Editing a nanobody against a Polaribacter RelE/ParE family toxin

The target is a type II toxin-antitoxin system RelE/ParE family toxin from Polaribacter, possibly one domain of it.

Target sequence: MVTSISIVWSDKAKADLRYIHDRILDRTKSRNNAKNVKLDILHASKNIEFVEQYQVDEFLGKPFRRIIVRHFKLIYFVESKSSIIILEVFDSYRNPIEIRR

Starting nanobody, numbered sequentially along the chain: QVQLQESGGGLVQAGGSLRLSCAASEHDGSIYFEGWFRQAPGKEREFVAAIQAREPKTYYADSVKGRFTISRDNAKRTQYLQMSSLKPEDTAVYYCAAIIRRKKAVQYVVKFYWGQGTQVTVSS

Backbone model:
């Protein structure tokens, strides 16, 4: 039986996504490029079929896991067998993430 | 607004024990995560321990597994970190943290809340 997984975005992660979109738009002057990056990140979060599908984050360790989309990372925490919480989204070319700062 | 307050830090000799507490102010939200992070001088903040609320599981960093125990008293809205067999490398500022979902108008707001930190110093 396929179980639907709830994807919860924290306020920080929502703000991160807006920041990423706006930064790409400012840097490239392309609304399409900024939109497509944002959509790729959103779509990747929805492809989860079970809550422990992605690797444990190598820097934060358990219980944090990460999804990689292009050169961005989505850091998430497993809340239950059917729910995850996306905590941060950041550019992997930039280090560190806020949780570690 | 939710506030987290740590207590129980201090100076202890190696091999000793210490109990940290983290009390949350009254709130109408749902707790997703409660835990502890620590930060030593000149280092990045690192995960120490956590307890999930809905499907209770505990998690520990490898460096503290077997020595530290996290627990929760729901009636007091307080979580505890019992630290035993302390080592000088456990010296750090310890921060409690929580992920809380609250209803704001017609939407849910999910935020990571941090305490202000409590110093733990382990002398050799």
């Amino acid at each position: 039986m396929v179980t639907s997984i709830s994807i919860v975005w924290s306020d920080k992660a929502k703000a991160d996504l807006r920041y990423i979109h706006d930064r790409i738009l400012d840097r490239t002057k392309s609304r399409n490029n900024a939109k497509n990056v944002k959509l790729d990140i959103l779509h990747a979060s929805k492809n989860i079929e079970f809550v422990e599908q992605y690797q444990v984050d190598e820097f934060l360790g358990k219980p944090f896991r990460r999804i990689i989309v292009r050169h961005f990372k989505l850091i998430y925490f497993v809340e239950s067998k059917s729910s995850i919480i996306i905590l941060e989204v950041f550019d992997s070319y930039r280090n560190p993430i806020e949780i570690r700062r | 607004q939710v506030q987290l307050q740590e207590s129980g830090g201090g100076l202890v000799q190696a091999g000793g024990s210490l109990r940290l507490s983290c009390a949350a102010s009254e709130h109408d939200g749902s707790i997703y995560f409660e835990g502890w992070f620590r930060q030593a001088p000149g280092k990045e903040r690192e995960f120490v321990a956590a307890i999930q609320a809905r499907e209770p599981k505990t998690y520990y960093a490898d460096s503290v597994k077997g020595r530290f125990t996290i627990s929760r008293d729901n009636a007091k809205r307080t979580q505890y970190l019992q630290m035993s067999s302390l080592k000088p490398e456990d010296t750090a500022v310890y921060y409690c943290a929580a992920i809380i979902r609250r209803k704001k108008a017609v939407q849910y707001v999910v935020k990571f809340y941090w305490g202000q930190g409590t110093q733990v110093t382990v002398s050799s």

Nothing here was measured: every structure and outcome is a computed prediction.

The first step combined E55S in CDR2 with V110N in CDR3, and ranked far lower than the start. The binder's Glu55 had rested against the target's Ser80, while Val110 lay on Val8 and Ser10 and made a backbone hydrogen bond with Asp11. The variant could not be placed reliably, leaving the cause unclear.

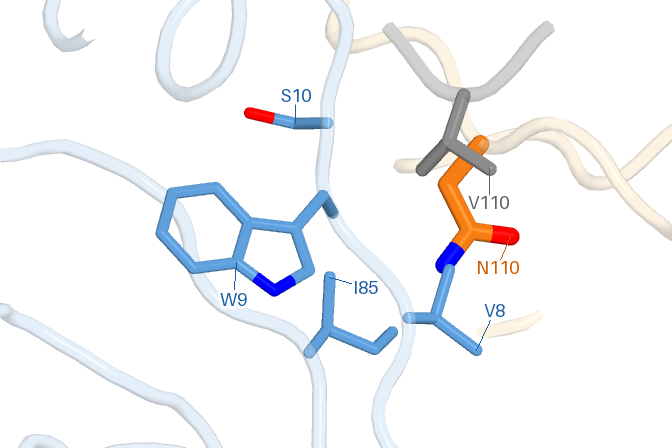
V110N, overlaid on the earlier pose, near target Val8, Ser10 and Ile85, with the old side chain gray, the new orange and target residues blue. Throughout, dashed lines are the polar contacts of just the one model drawn; the text counts only contacts that most of the models share.

Step 2 tried F33L in CDR1 and Y108K in CDR3, for a predicted loss. Leu33 kept the old ring's contacts with the target's Phe64 and Phe77 and added Pro63, while position 108 stayed peripheral. The pose shifted, however, and the binder's Gln52 left Phe77. Leucine may fit this aromatic patch less well than a flat ring.

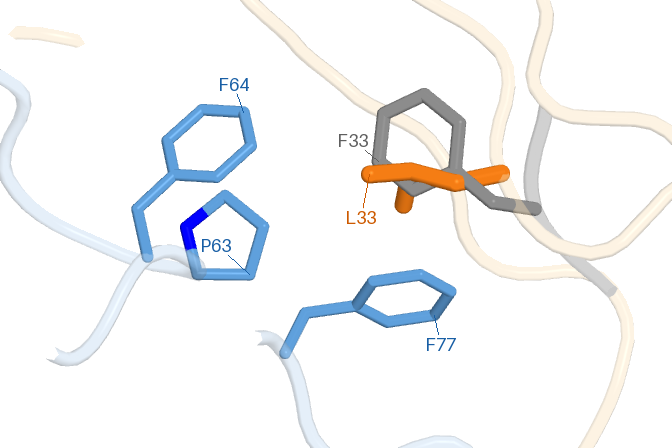
F33L beside target Pro63, Phe64 and Phe77.

With Y32L in CDR1 and Q52V in CDR2, step 3 was predicted to bind more tightly. Leu32 traded the target's Ile85 for Phe77 and kept Glu79. Val52 gave up glutamine's hydrogen bond to the Val78 backbone but touched Pro63 and Glu79 as well as Phe77. Nonpolar contact plausibly suits this patch better, though neither edit was tested alone. This design became the incumbent.

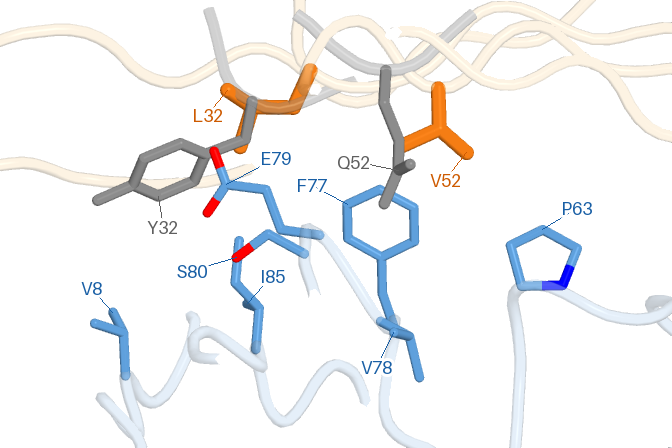
Q52V and Y32L near target Pro63, Phe77, Glu79 and Ile85.

Step 4, F33T with R101V in CDR3, brought a large predicted loss. It removed both the ring covering the target's Pro63, Phe64 and Phe77 and the salt bridge from the binder's Arg101 to Glu79. No dependable binding arrangement emerged, and either removal could have been responsible.

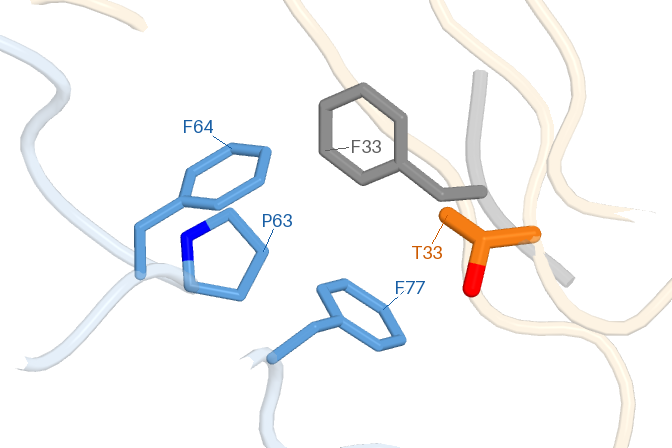
F33T beside target Pro63, Phe64 and Phe77.

The modelled interaction got weaker in step 5, which paired F33L with F112V in CDR3. Leu33 held only the target's Phe77. Phe112 had lain against Phe64 and Ile99 of the target, whereas valine merely grazed Leu87. Both smaller side chains probably left hydrophobic surface uncovered.

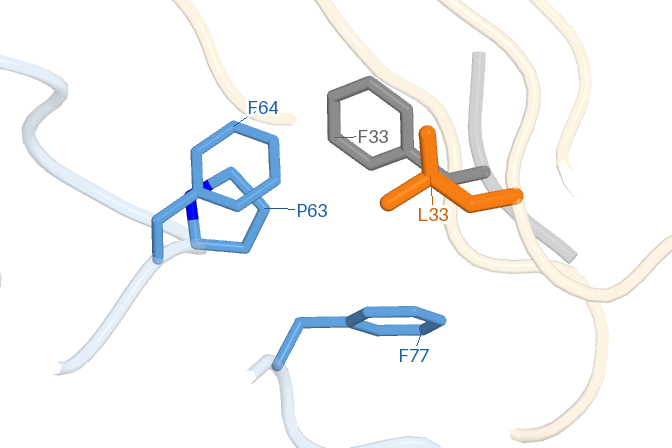
F33L with target Pro63, Phe64 and Phe77.

In step 6, Y59E in CDR2 and V110G had a negative predicted effect. Glu59 stayed beside the target's Lys62 but lost the tyrosine's contact with Pro63, and Gly110 had no side chain to reach Ile85. Any attraction to the lysine apparently failed to compensate.

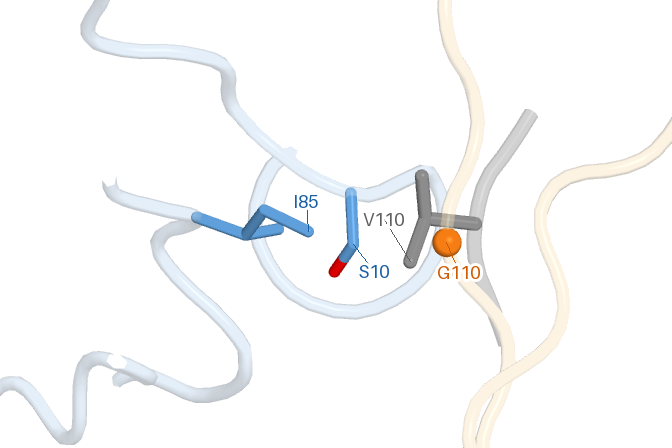
V110G near target Ser10 and Ile85.

Step 7 made E55M and Y59W and was predicted to bind much more weakly. Met55 touched the target's Glu79 and Ser80 but lacked glutamate's hydrogen bond to the Lys81 backbone. Trp59 kept Lys62 and Pro63. The missing bond may have mattered, but the contacts hardly explain so large a drop.

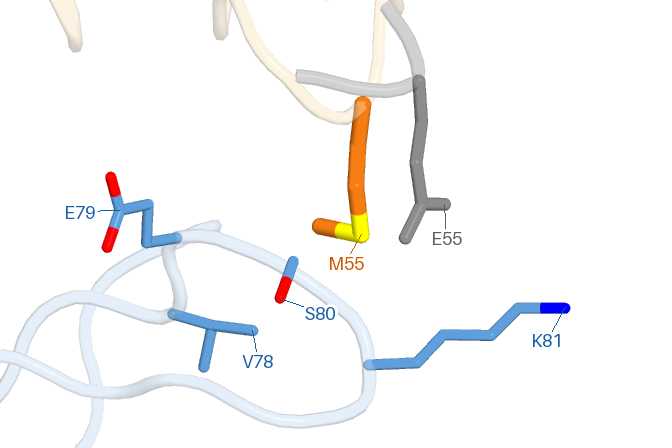
E55M near target Glu79, Ser80 and Lys81.

F33R, R54K in CDR2 and V110A made up step 8, which ranked far lower. These edits put a charge where Phe33 had met the target's aromatic patch, replaced an arginine paired with Glu79, and shortened the side chain touching Ile85. The resulting pose was too uncertain to interpret, though burying a charge among phenylalanines is generally costly.

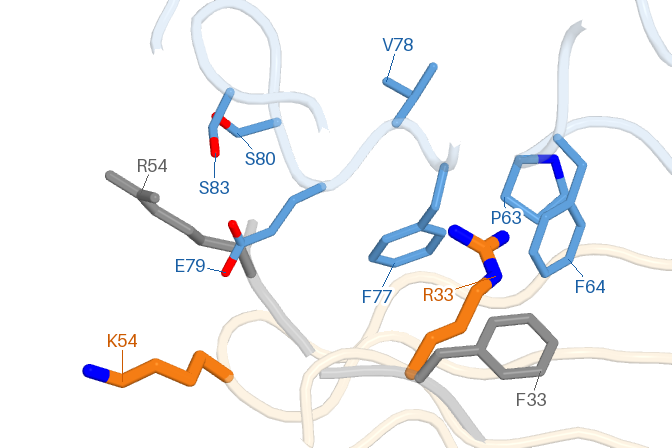
F33R and R54K, overlaid on the earlier pose, near target Phe64, Phe77, Glu79 and Ser80.

Step 9 paired R54K with K111N in CDR3 and gave a predicted gain. Lys54 remained against the target's Glu79 and Ser80, without the salt bridge. Lys111 had lacked a steady partner, but Asn111 settled against Asp11, and the binder's Val110 regained its backbone hydrogen bond there. Better seating of CDR3 against this helix is a plausible explanation. Both edits were carried forward.

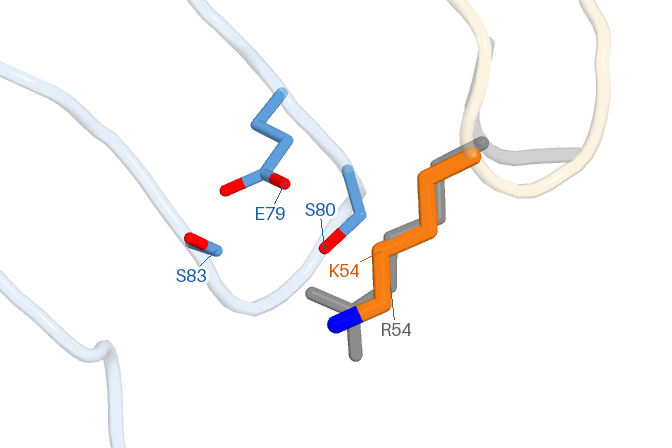
R54K beside target Glu79 and Ser80.

After L32V, F33Y and A53L in step 10, the modelled interaction got stronger. Val32 still touched the target's Glu79, Tyr33 covered Pro63, Phe64 and Phe77 as phenylalanine had, and position 53 in CDR2 still had no stable contact. Elsewhere, the binder's Asn111 gained hydrogen bonds to the backbone of Asp11 and Lys12, so the benefit may have been indirect. This became the incumbent.

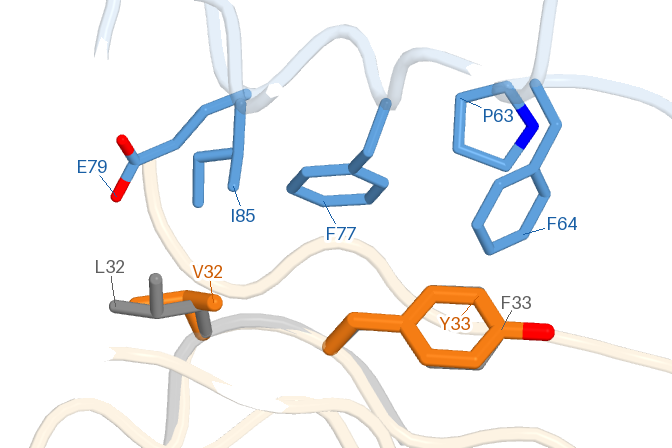
F33Y and L32V near target Pro63, Phe64, Phe77 and Glu79.

Step 11, Y33F with F112W, ranked lower. Phe33 lost the target's Pro63, while Trp112 retained Phe64, Leu87 and Ile99. The binder's framework residues Phe37 and Arg45 also left Leu60 and Phe59. The larger ring may have nudged the binder, but its effect cannot be separated from that of the missing hydroxyl.

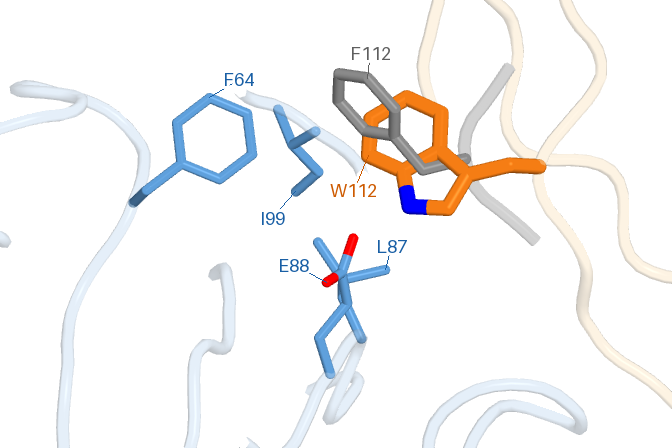
F112W among target Phe64, Leu87 and Ile99.

K54R and R102E left the prediction essentially unchanged in step 12. Arg54 restored the salt bridge to the target's Glu79, and position 102 in CDR3 made no lasting contact with either charge. That bridge therefore seemed to add little, and the incumbent stayed.

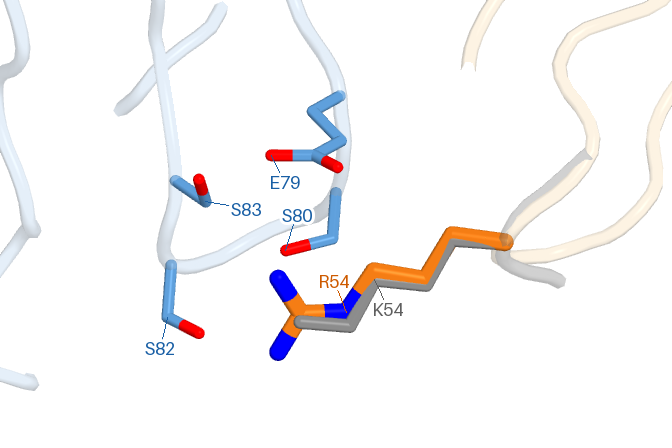
K54R beside target Glu79 and Ser80.

The predicted effect of step 13, V52T with I99L in CDR3, was strongly negative. Thr52 kept the target's Phe77 but lost Pro63 and Glu79. The binder's Leu99 kept Phe77 and Leu87 but lost Phe64, and Asn111 lost its bond to Asp11. Both swaps preserve size, suggesting that polarity or branching matters in this region.

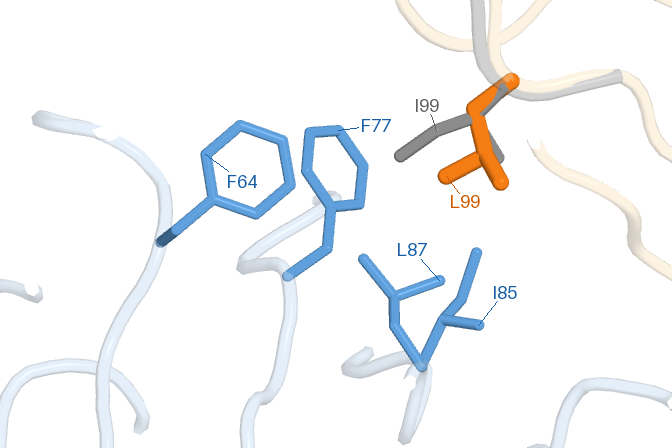
I99L among target Phe64, Phe77 and Leu87.

Step 14 combined Y33F and Y59S and was predicted to bind more weakly. Phe33 kept all the tyrosine's partners this time, but Ser59 lost the target's Pro63 and only brushed Lys62. Uncovering that loop is the more visible explanation.

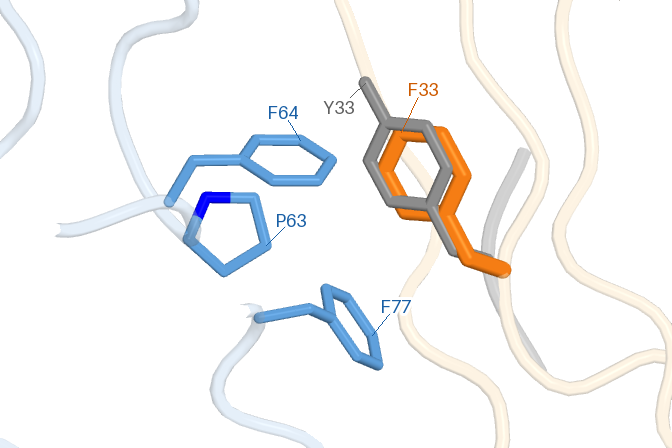
Y33F beside target Pro63, Phe64 and Phe77.

V32M, R101Y and F112L produced a predicted loss in step 15. Met32 reached beyond the target's Glu79 to Phe77 and Ile85. However, the binder's Tyr101 could not replace the salt bridge to Glu79, and Leu112 fell away from Phe64, Leu87 and Ile99. The added CDR1 contact apparently did not offset these CDR3 losses.

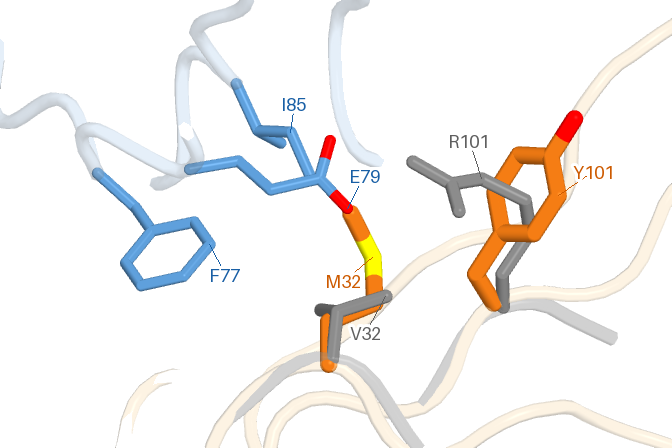
V32M and R101Y near target Phe77, Glu79 and Ile85.

Step 16 introduced V32T, Y33G and Y59S, and the modelled interaction weakened. Thr32 gained a hydrogen bond to the target's Glu79, but Gly33 scarcely reached Phe77 and Ser59 held only Lys62. The binder's Phe37 and Ala50 picked up Phe64 and Pro63, perhaps cushioning the removal of both rings.

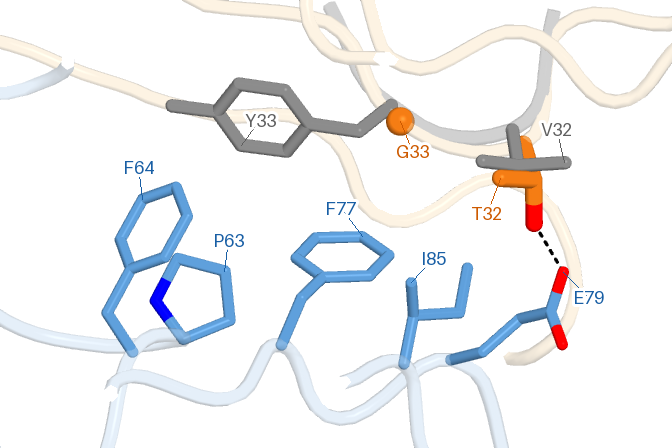
V32T and Y33G near target Pro63, Phe64, Phe77 and Glu79.

With V52N and N111P, step 17 showed a large predicted loss. Asn52 formed hydrogen bonds to the target's Val78 and Glu79 backbone but left Pro63. Proline, which has no hydrogen to donate, lost Asn111's bonds to Asp11 and Lys12, and the neighboring Val110 lost its backbone bond too. Detachment from the helix probably outweighed the new bonds.

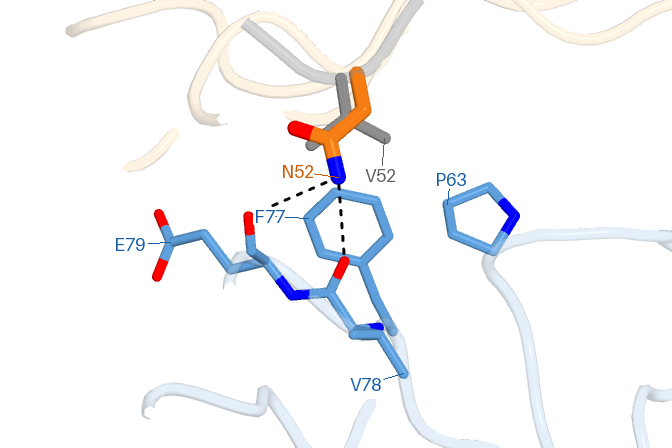
V52N near target Pro63, Phe77, Val78 and Glu79.

Step 18 tried Y33F, Y59W and F112P and ranked much lower. Phe33 kept its partners, Trp59 lost the target's Pro63, and Pro112 retained only a faint touch on Leu87. Val110 again lost its bond to Asp11, so proline may have both uncovered the hydrophobic patch and distorted CDR3.

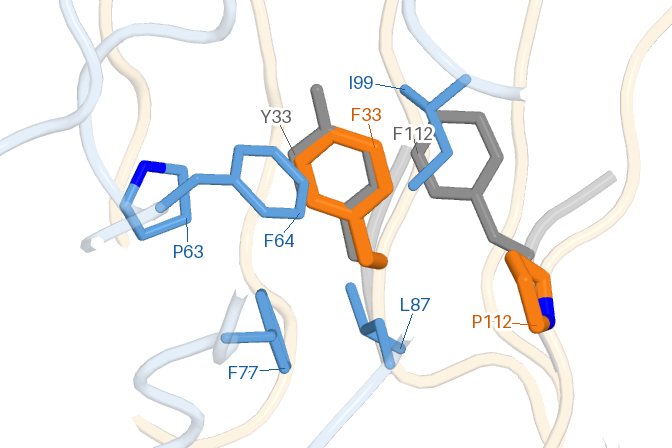
Y33F and F112P near target Pro63, Phe64, Phe77, Leu87 and Ile99.

The best design was that of step 10, carrying Y32V, F33Y, Q52V, A53L, R54K and K111N relative to the start. It was predicted to bind far more tightly than the starting nanobody, with a confidently modelled interface.

Final sequence: QVQLQESGGGLVQAGGSLRLSCAASEHDGSIVYEGWFRQAPGKEREFVAAIVLKEPKTYYADSVKGRFTISRDNAKRTQYLQMSSLKPEDTAVYYCAAIIRRKKAVQYVVNFYWGQGTQVTVSS

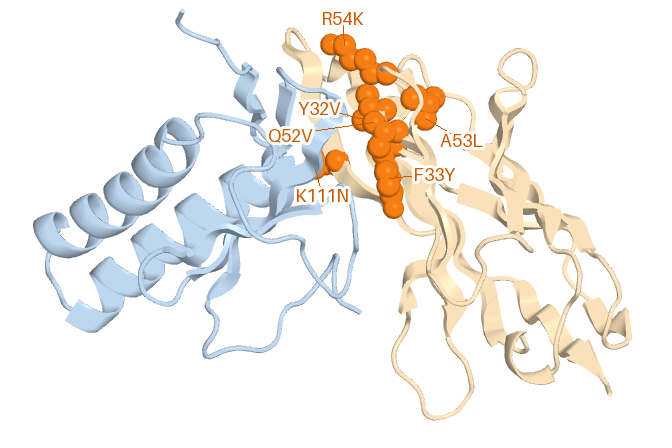
The final complex, with the target pale blue, the binder pale orange and side chains that differ from the start as orange spheres.

Since edits always came in groups, single-position preferences remain inferences. The predictions favor covering the target's Pro63, Phe64, Phe77, Leu87 and Ile99 with well-fitted, largely nonpolar side chains: on the binder, an aromatic at 33, preferably tyrosine, valine at 52, isoleucine at 99 and phenylalanine at 112, with Tyr59 over the target's Lys62 and Pro63. Around that core, they favor the binder's Arg101 paired with Glu79, Glu55 beside Ser80, and Val110 and Asn111 hydrogen bonded to the backbone at the start of the Asp11 helix. Position 54 appears to accept lysine or arginine. The predictions argue against shrinking the aromatics, putting polar or charged residues at 33 or 52 in place of the ring or valine, tryptophan at 59 or 112, and proline at 111 or 112.